Notes on a designed binder for ribonuclease H

The target is ribonuclease H from Ferrovum.

Target sequence: MTIKIYVDGACIGNPGPGGWGVYIPSLDPPLELYGSEPRSTNNRMEMQAAIEALRAMPDGADILILSDSKLLVKGMNEWMLGWINNGRLLPNSSNPVANVDLWKILLDESACRTVRWKWVKGHSGIHGNEVADRLANKGCKESGRTSQGNRGQTRQRKTIQWSKAI

Starting binder sequence: EPDVGFVTEEEQERAAETLTFTDEQKVRQIEMAADLIERRVNDPAASREETLVLIRAAMLVARNNIEDGLPAARPSYERLQRLLAQAQ

Predicted complex (target, then binder):
């Protein structure tokens, strides 16, 4: 059974206080997660939301990630192979892609699951996306209230090495 | 064949708004990755650990595309599976 997961990121300023949100309506009860970063970017928060969504799921899960970030969806579906082909994801690459740290984590977390990525139009009446958006904004507001900010909620998970994940 | 590039965040943001790969381009990228990986598997100077990282990442992308309705990527996915077995 494919589990649909809505993710969204938000940031007050870019860079600035960030938040991420995860909504899984098919669980009972539905799962709602959010978290904060004291200083981040919109794109990093979109990616972090997807990382947290994957971490919330068991190994072997069949997952559809729904995001309003074209950058996240196209990165995972279209650009990753070009980065591989040009050595931009290897350790100590002389010219790594921006946010390579999060792209690598996305690959690691995806490797033990079956993951598809779909774009949804933000702010267009798609309920799941609107819930994830509200969660991300909640994270942003909590981050902006303290200089230390809130850490994202992290569920305990197995650490998977890339060489062992597939 | 196009170098994807998209190294900087600005390049990524521009590509996200202006560029969509066709199914043929996606399959070709997987085939190019398989070609690169095969050369690395057969090259004693290539890092084995790095090569395994590349294989697993390429397989992930290929699998995701097959599951998203691109069955034409399956031959390259199966090729990557064989390369993984050879490299281990």
């Amino acid at each position: 059974m494919t589990i649909k997961i809505y993710v969204d990121g938000a940031c007050i300023g870019n860079p600035g206080p960030g938040g991420w949100g995860v909504y899984i309506p098919s669980l009972d009860p539905p799962l709602e997660l959010y978290g904060s970063e004291p200083r981040s970017t919109n794109n990093r928060m979109e990616m972090q939301a997807a990382i947290e969504a994957l971490r919330a799921m068991p190994d072997g899960a069949d997952i559809l990630i729904l995001s309003d970030s074209k950058l996240l969806v196209k990165g995972m579906n279209e650009w990753m192979l070009g980065w591989i082909n040009n050595g931009r994801l290897l350790p100590n690459s002389s010219n790594p892609v921006a946010n390579v740290d999060l792209w690598k984590i996305l690959l690691d977390e995806s490797a033990c699951r079956t993951v598809r990525w779909k774009w949804v139009k933000g702010h267009s009446g798609i309920h799941g996306n609107e819930v994830a958006d509200r969660l991300a904004n909640k994270g942003c507001k909590e981050s902006g209230r303290t200089s230390q900010g809130n850490r994202g909620q992290t569920r305990q998970r197995k650490t998977i090495q890339w060489s062992k994940a597939i | 064949e196009p170098d994807v590039g998209f190294v900087t965040e600005e390049e990524q943001e521009r590509a996200a708004e202006t560029l969509t790969f066709t199914d043929e381009q996606k399959v070709r990228q997987i085939e190019m990755a398989a070609d690169l990986i095969e050369r690395r598997v057969n090259d004693p100077a290539a890092s084995r650990e790095e090569t395994l990282v590349l294989i697993r990442a390429a397989m992930l992308v290929a699998r995701n595309n097959i599951e998203d309705g691109l069955p034409a990527a399956r031959p390259s996915y199966e090729r990557l599976q064989r390369l993984l077995a050879q490299a281990q």

Structures and changes in binding alike are computed here, and none has been measured.

The first mutant carries F21Y, in the binder loop that follows helix 1. Here's the takeaway for F21Y: binding is predicted to deteriorate. In the starting design, which serves as the first reference, F21 lies against the target's E78 and W79, and its backbone hydrogen-bonds to E78. Y21 keeps the backbone bond and the contact with E78 but loses W79. Elsewhere, G5 gives up its backbone bond to W83 and T20 its hydrogen bond to K74. Tyrosine is phenylalanine plus a polar hydroxyl, and that extra group probably suits a place beside a tryptophan less well. The reference keeps F21.

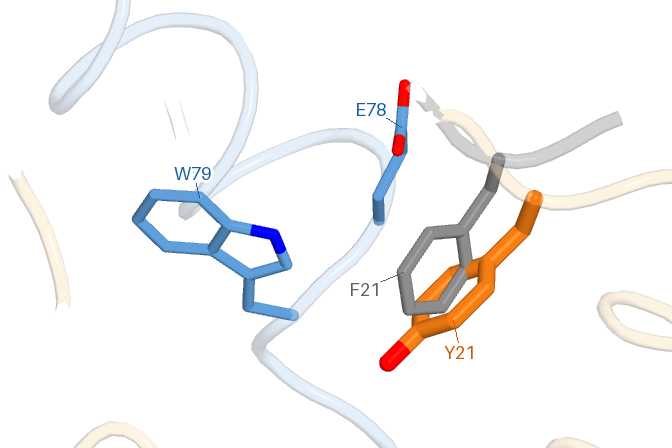
Close-up of F21Y, with the old side chain in gray, the new one in orange and the target's E78 and W79 in blue. Each close-up shows one of several predicted models, with close polar atoms joined by dashes; the text goes by what most predictions agree on, which may be fewer bonds.

The next mutant carries L19Y, two residues earlier in the same loop. Owing to L19Y, the complex is predicted to stay about as strong as before. L19 meets the target through its backbone, which hydrogen-bonds to K74, and Y19 makes the same bond. Around it, the binder's D3 gains a salt bridge with R88 while T20 loses its hydrogen bond to K74. Since the contact at position 19 belongs to the backbone, it is reasonable to infer that the side chain matters little. The mutation is not carried forward.

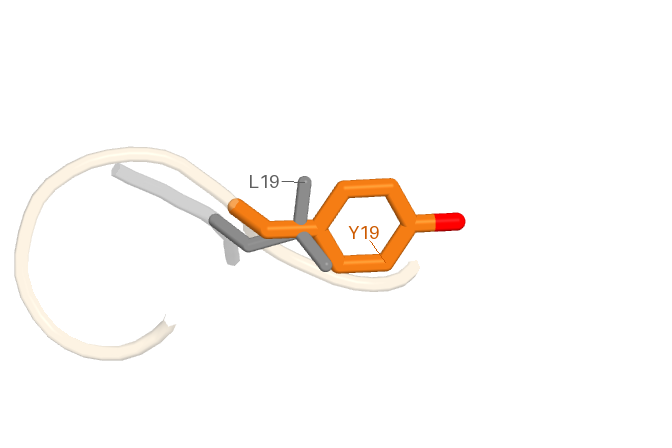
Close-up of L19Y, with no target residue near enough to be drawn.

L36I/R56K/A58K changes one residue in helix 2 and two in helix 3. Scoring of L36I/R56K/A58K against the target places it far below the reference, a large predicted loss. I36 still rests against N85, as L36 did. R56 loses its contact with I166 once it is lysine. K58 actually gains, reaching L81 and I84 and hydrogen-bonding to N85, where A58 only grazes the first two. Yet A33 loses its backbone bond to N85, and L54 its contact with I84. One plausible reading is that a charged lysine is a poor fit beside the greasy L81 and I84, but the three mutations come together and none can be blamed alone. The reference stands.

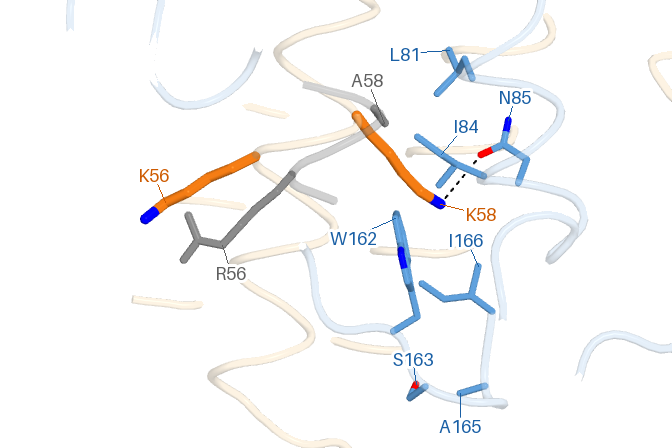
Close-up of A58K and R56K, with the target's L81, I84, N85, W162, S163, A165 and I166.

Position 58 in helix 3 comes up again, now by itself, as A58L. Here's the takeaway for A58L: binding is predicted to deteriorate, though less severely than in the previous mutant. L58 gains no firm contact. It only brushes L81 and no longer reaches I84. Across the interface, F21 loses both its backbone bond to E78 and its contact with that residue. Leucine is much bulkier than alanine, so the likely inference is that the added size disturbs the fit without earning anything in return. A58 stays in the reference.

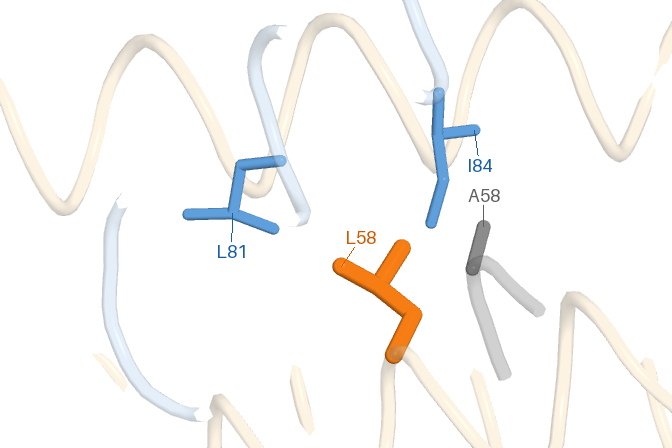
Close-up of A58L, with the target's L81 and I84.

V7N/F21D/A33V alters two loop positions and one in helix 2. Owing to V7N/F21D/A33V, the complex is predicted to weaken greatly. N7 keeps the backbone-to-backbone hydrogen bond with A98 but loses the contact V7 has with R88. D21 has only a glancing touch on E78, with nothing left on W79. V33 gains L81, while the backbone bond from position 33 to N85 disappears, and Q29 loses both L81 and N85. A likely contributor is charge: aspartate puts a negative group near E78, which is also negative, in place of an aromatic ring. The mutations are not separated, so their shares of the loss are unknown. The reference does not change.

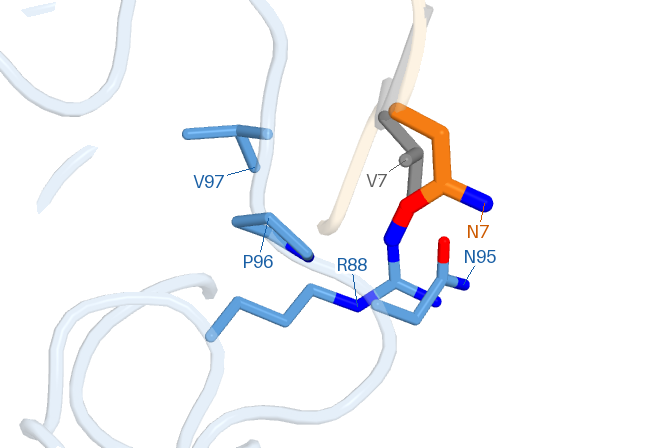
Close-up of V7N, with the target's R88, N95, P96 and V97.

V53I sits in helix 3. Scoring of V53I against the target places it about level with the reference, as a prediction. V53 lies against W162, and I53 does the same. The one recorded loss is elsewhere, the hydrogen bond from Q29 to N85. Valine and isoleucine are both greasy and close in size, which probably explains why so little changes. V53 remains in the reference.

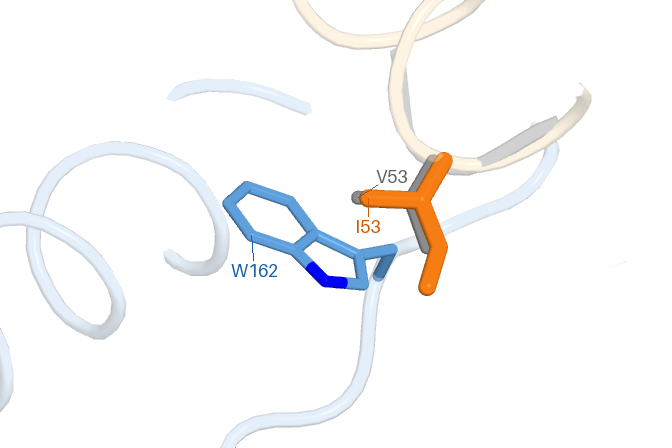
Close-up of V53I, with the target's W162.

V4T/F6P/L60Q changes two residues in the first loop and one in helix 3. Here's the takeaway for V4T/F6P/L60Q: binding is predicted to improve by a wide margin. T4 trades G82 for N86. P6 stays against W79, as F6 was, and its backbone now hydrogen-bonds to W83. L60 rests against L107 and S110, whereas the side chain of Q60 hydrogen-bonds to the backbone of S110, R113 and V115 and also touches V115. V7 gains N95, M32 gains N85 and V53 gains L107. There are losses too: the G5 backbone bond to W83, the T20 bond to K74 and the K26 contact with E78. Glutamine's polar side chain can satisfy exposed backbone groups as leucine cannot, which may account for part of the gain, though no single mutation can claim it. All three are carried forward into a new reference.

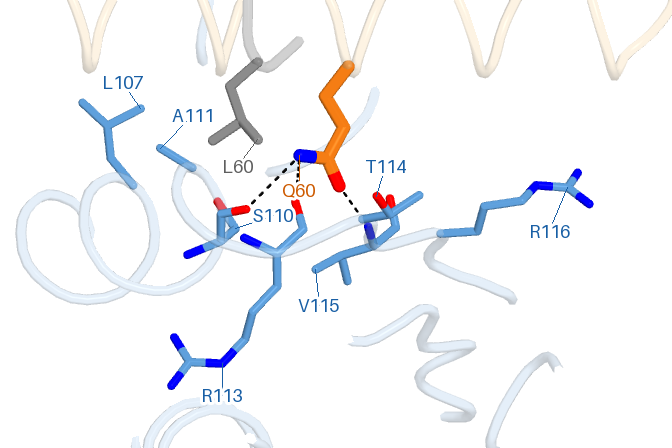
Close-up of L60Q, with the target's L107, S110, A111, R113, T114, V115 and R116.

Q29M is in helix 2. Owing to Q29M, the complex is predicted to weaken greatly. In the reference, the backbone of Q29 hydrogen-bonds to N85. M29 drops that bond and lies against L81 instead. The first loop changes as well: T4 loses N86, and P6 loses both W79 and its backbone bond to W83. E9 gains hydrogen bonds to T41 and N99, evidently without making up the difference. Methionine cannot offer the polar side chain that glutamine does next to N85, which may matter, but the contacts do not show why the distant loop lets go. The reference keeps Q29.

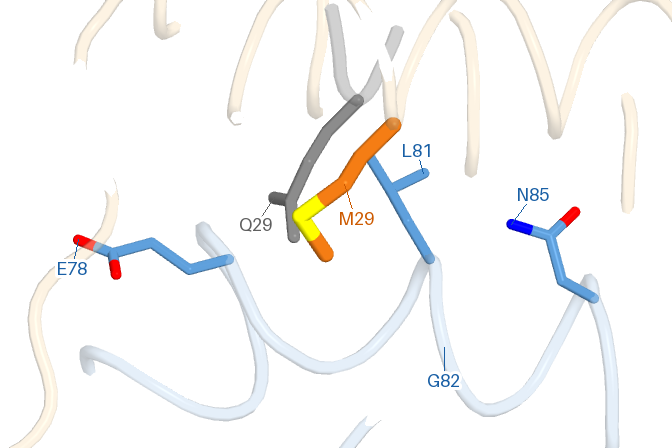
Close-up of Q29M, with the target's E78, L81, G82 and N85.

A57Y is in helix 3, just before the sensitive position 58. Scoring of A57Y against the target places it above the reference, a plain predicted gain. A57 only grazes L107. Y57 spreads over M80, L81, I84 and L107, and its side chain hydrogen-bonds to the backbone of M76. Q29 also gains L81, and N64 gains R116. The natural inference is that a large aromatic ring covers greasy surface that alanine leaves bare, while the hydroxyl finds a polar partner. As the only mutation here, A57Y can take the credit for the predicted gain. It joins V4T/F6P/L60Q in the new reference.

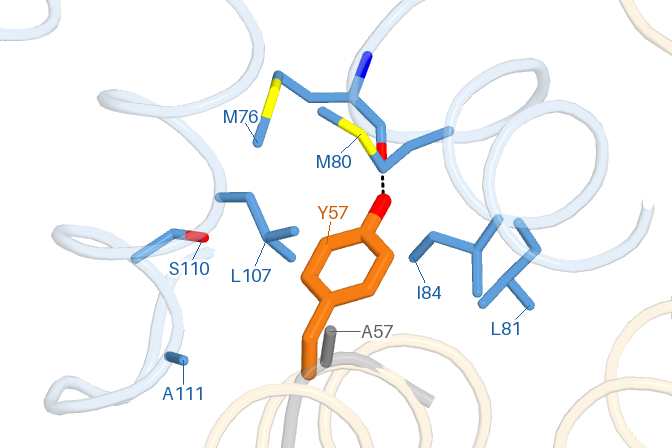
Close-up of A57Y, with the target's M76, M80, L81, I84, L107, S110 and A111.

T4E/P6E/A58V returns to the first loop and to position 58. Here's the takeaway for T4E/P6E/A58V: binding is predicted to deteriorate. E4 makes no lasting contact, so the one T4 has with N86 is gone. E6 still lies against W79 but loses the backbone bond to W83. V58 has a firmer contact with L81 than A58 does, while L36 loses I84. Placing a negative charge against the mostly greasy W79 is probably unfavorable, but the mutations are tested only as a group, and the loss cannot be divided among them. None is carried forward.

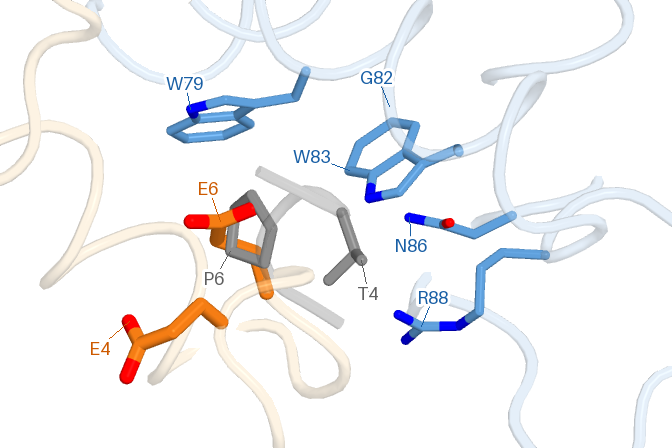
Close-up of P6E and T4E, with the target's W79, G82, W83, N86 and R88.

P6F/A16Y/E50W brings an aromatic residue to the first loop, helix 1 and the start of helix 3. Owing to P6F/A16Y/E50W, the complex is predicted to weaken. The binder also shifts in its modelled position, so contacts are harder to compare one by one. F6 holds nothing steadily, where P6 has W79 and W83. Y16 touches L71, W79 and W83 but loses K70 and the backbone bond to K74. W50 lies against L107, W162 and I166, while the hydrogen bonds of E50 to S163, to both its side chain and its backbone, are lost. Three bulky rings may simply be too much to fit, though which one matters most is unknown. The reference is unchanged.

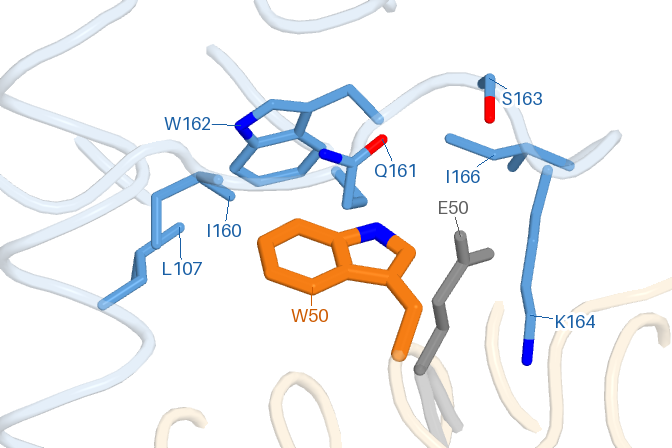
Close-up of E50W, with the target's L107, I160, Q161, W162, S163, K164 and I166.

I30Q/S47D/V53I touches helix 2, a loop and helix 3. Scoring of I30Q/S47D/V53I against the target places it about level with the reference, again as a prediction. Q30 grazes L81 just as I30 does. D47 brushes S163, where S47 has no steady contact. I53 keeps L107, A111, I160 and W162 and adds D108. The first two positions lie at the fringe of the interface, and the third swaps one greasy side chain for a similar one, so a small effect is unsurprising. The mutations are left out of the reference.

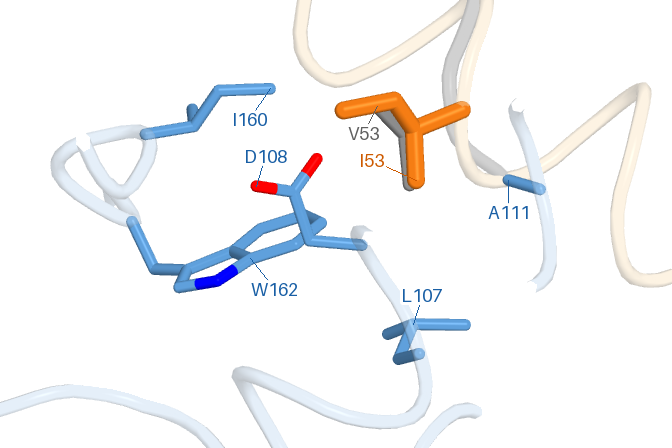
Close-up of V53I, with the target's L107, D108, A111, I160 and W162.

R63L is in helix 3. Here's the takeaway for R63L: binding is predicted to hold steady. R63 only grazes T114 in the reference, and L63 makes no steady contact at all. With so little contact to lose, losing the positive charge probably costs little. R63 stays.

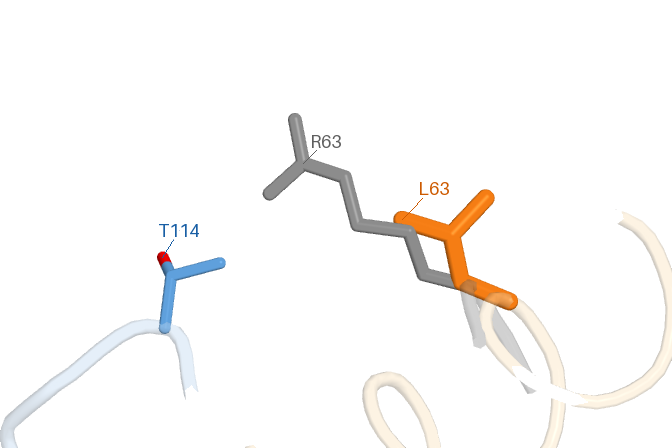
Close-up of R63L, with the target's T114.

E9K reverses a charge near the start of helix 1. Owing to E9K, the complex is predicted to stay about as strong as before. E9 hydrogen-bonds to N43, and K9 gives that up for a light touch on A98. Q12 also loses L71, V53 loses I160 and N64 loses R116. The contacts alone would suggest some cost, and they do not explain why none is predicted. E9 remains in the reference.

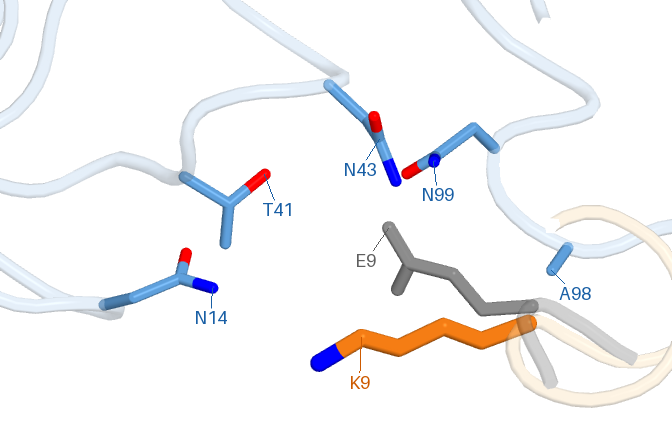
Close-up of E9K, with the target's N14, T41, N43, A98 and N99.

E9D/E50I/E67P changes one residue in helix 1 and two in helix 3. Scoring of E9D/E50I/E67P against the target places it below the reference, a plain predicted loss. D9 exchanges N43 for a contact with A98 and a hydrogen bond to N99. I50 lies against I160, W162 and A165 but cannot keep the hydrogen bonds of E50 to S163. P67 has no steady contact, so the salt bridge from E67 to R116 is gone, and V53 loses W162. Replacing charged glutamates with uncharged residues at 50 and 67 removes polar links, a likely part of the loss, though the three mutations are not separated. The reference stays as it is.

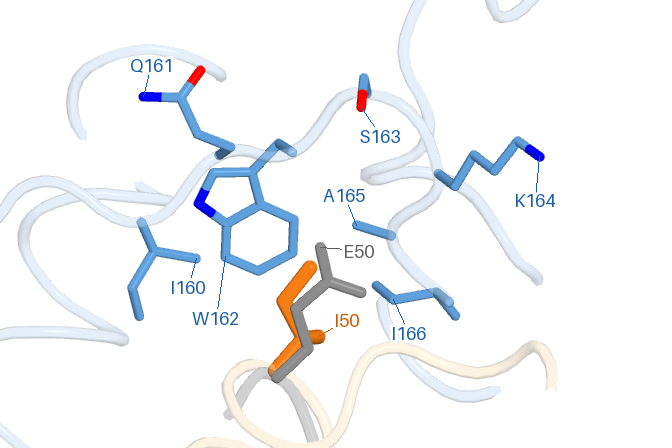
Close-up of E50I, with the target's I160, Q161, W162, S163, K164, A165 and I166.

The best design overall is therefore the starting binder with V4T/F6P/A57Y/L60Q. It is predicted to bind far better than the start, and its modelled interface is confident, but whether it binds in reality is unknown.

Final binder sequence: EPDTGPVTEEEQERAAETLTFTDEQKVRQIEMAADLIERRVNDPAASREETLVLIRYAMQVARNNIEDGLPAARPSYERLQRLLAQAQ

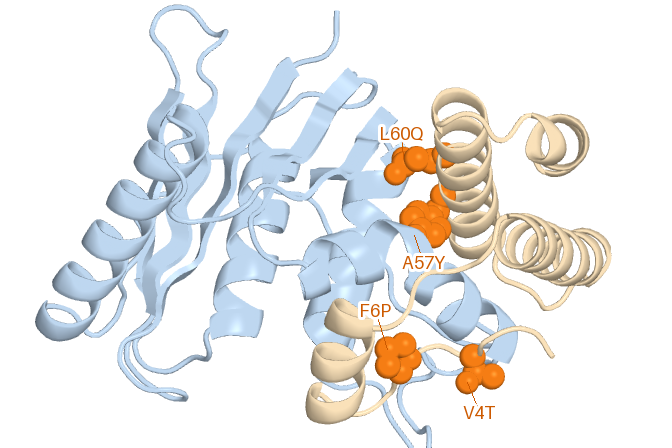
The whole final complex, with the target in pale blue, the binder in pale orange and the side chains that differ from the start as orange spheres.

What does this target want from a binder? The clearest answer comes from helix 3. At position 57, the predictions favor a large aromatic side chain with a hydroxyl, which covers M80, L81, I84 and L107 and reaches the backbone of M76. Next door, position 58 favors small alanine: leucine alone is predicted to hurt, and lysine and valine appear only in weaker groups. At position 60, a polar glutamine suits the backbone around S110 and R113, though its benefit is never separated from that of T4 and P6.

In the loops, position 21 favors plain phenylalanine against W79 and E78. Tyrosine alone is predicted to be worse, and aspartate belongs to a much worse group. Proline at 6 and threonine at 4 belong to the group with the large gain, and glutamate at both, or phenylalanine at 6, appears only in weaker groups. In helix 2, glutamine at 29, beside N85 and L81, is worth keeping, since methionine alone is predicted to cost a great deal.

Glutamates at 50 and 67 face S163 and R116, and the predictions lean toward keeping them, with the caution that they are replaced only in company. Position 53 needs a greasy side chain, and valine or isoleucine serves equally well. Positions 19 and 63 tolerate the single changes tried, as does position 9 with lysine, so they are reasonable places to vary for other reasons. The things to avoid are added bulk at 58, charge against W79, and the assumption that more contacts always mean stronger predicted binding: K58 gains several in a mutant that falls far behind.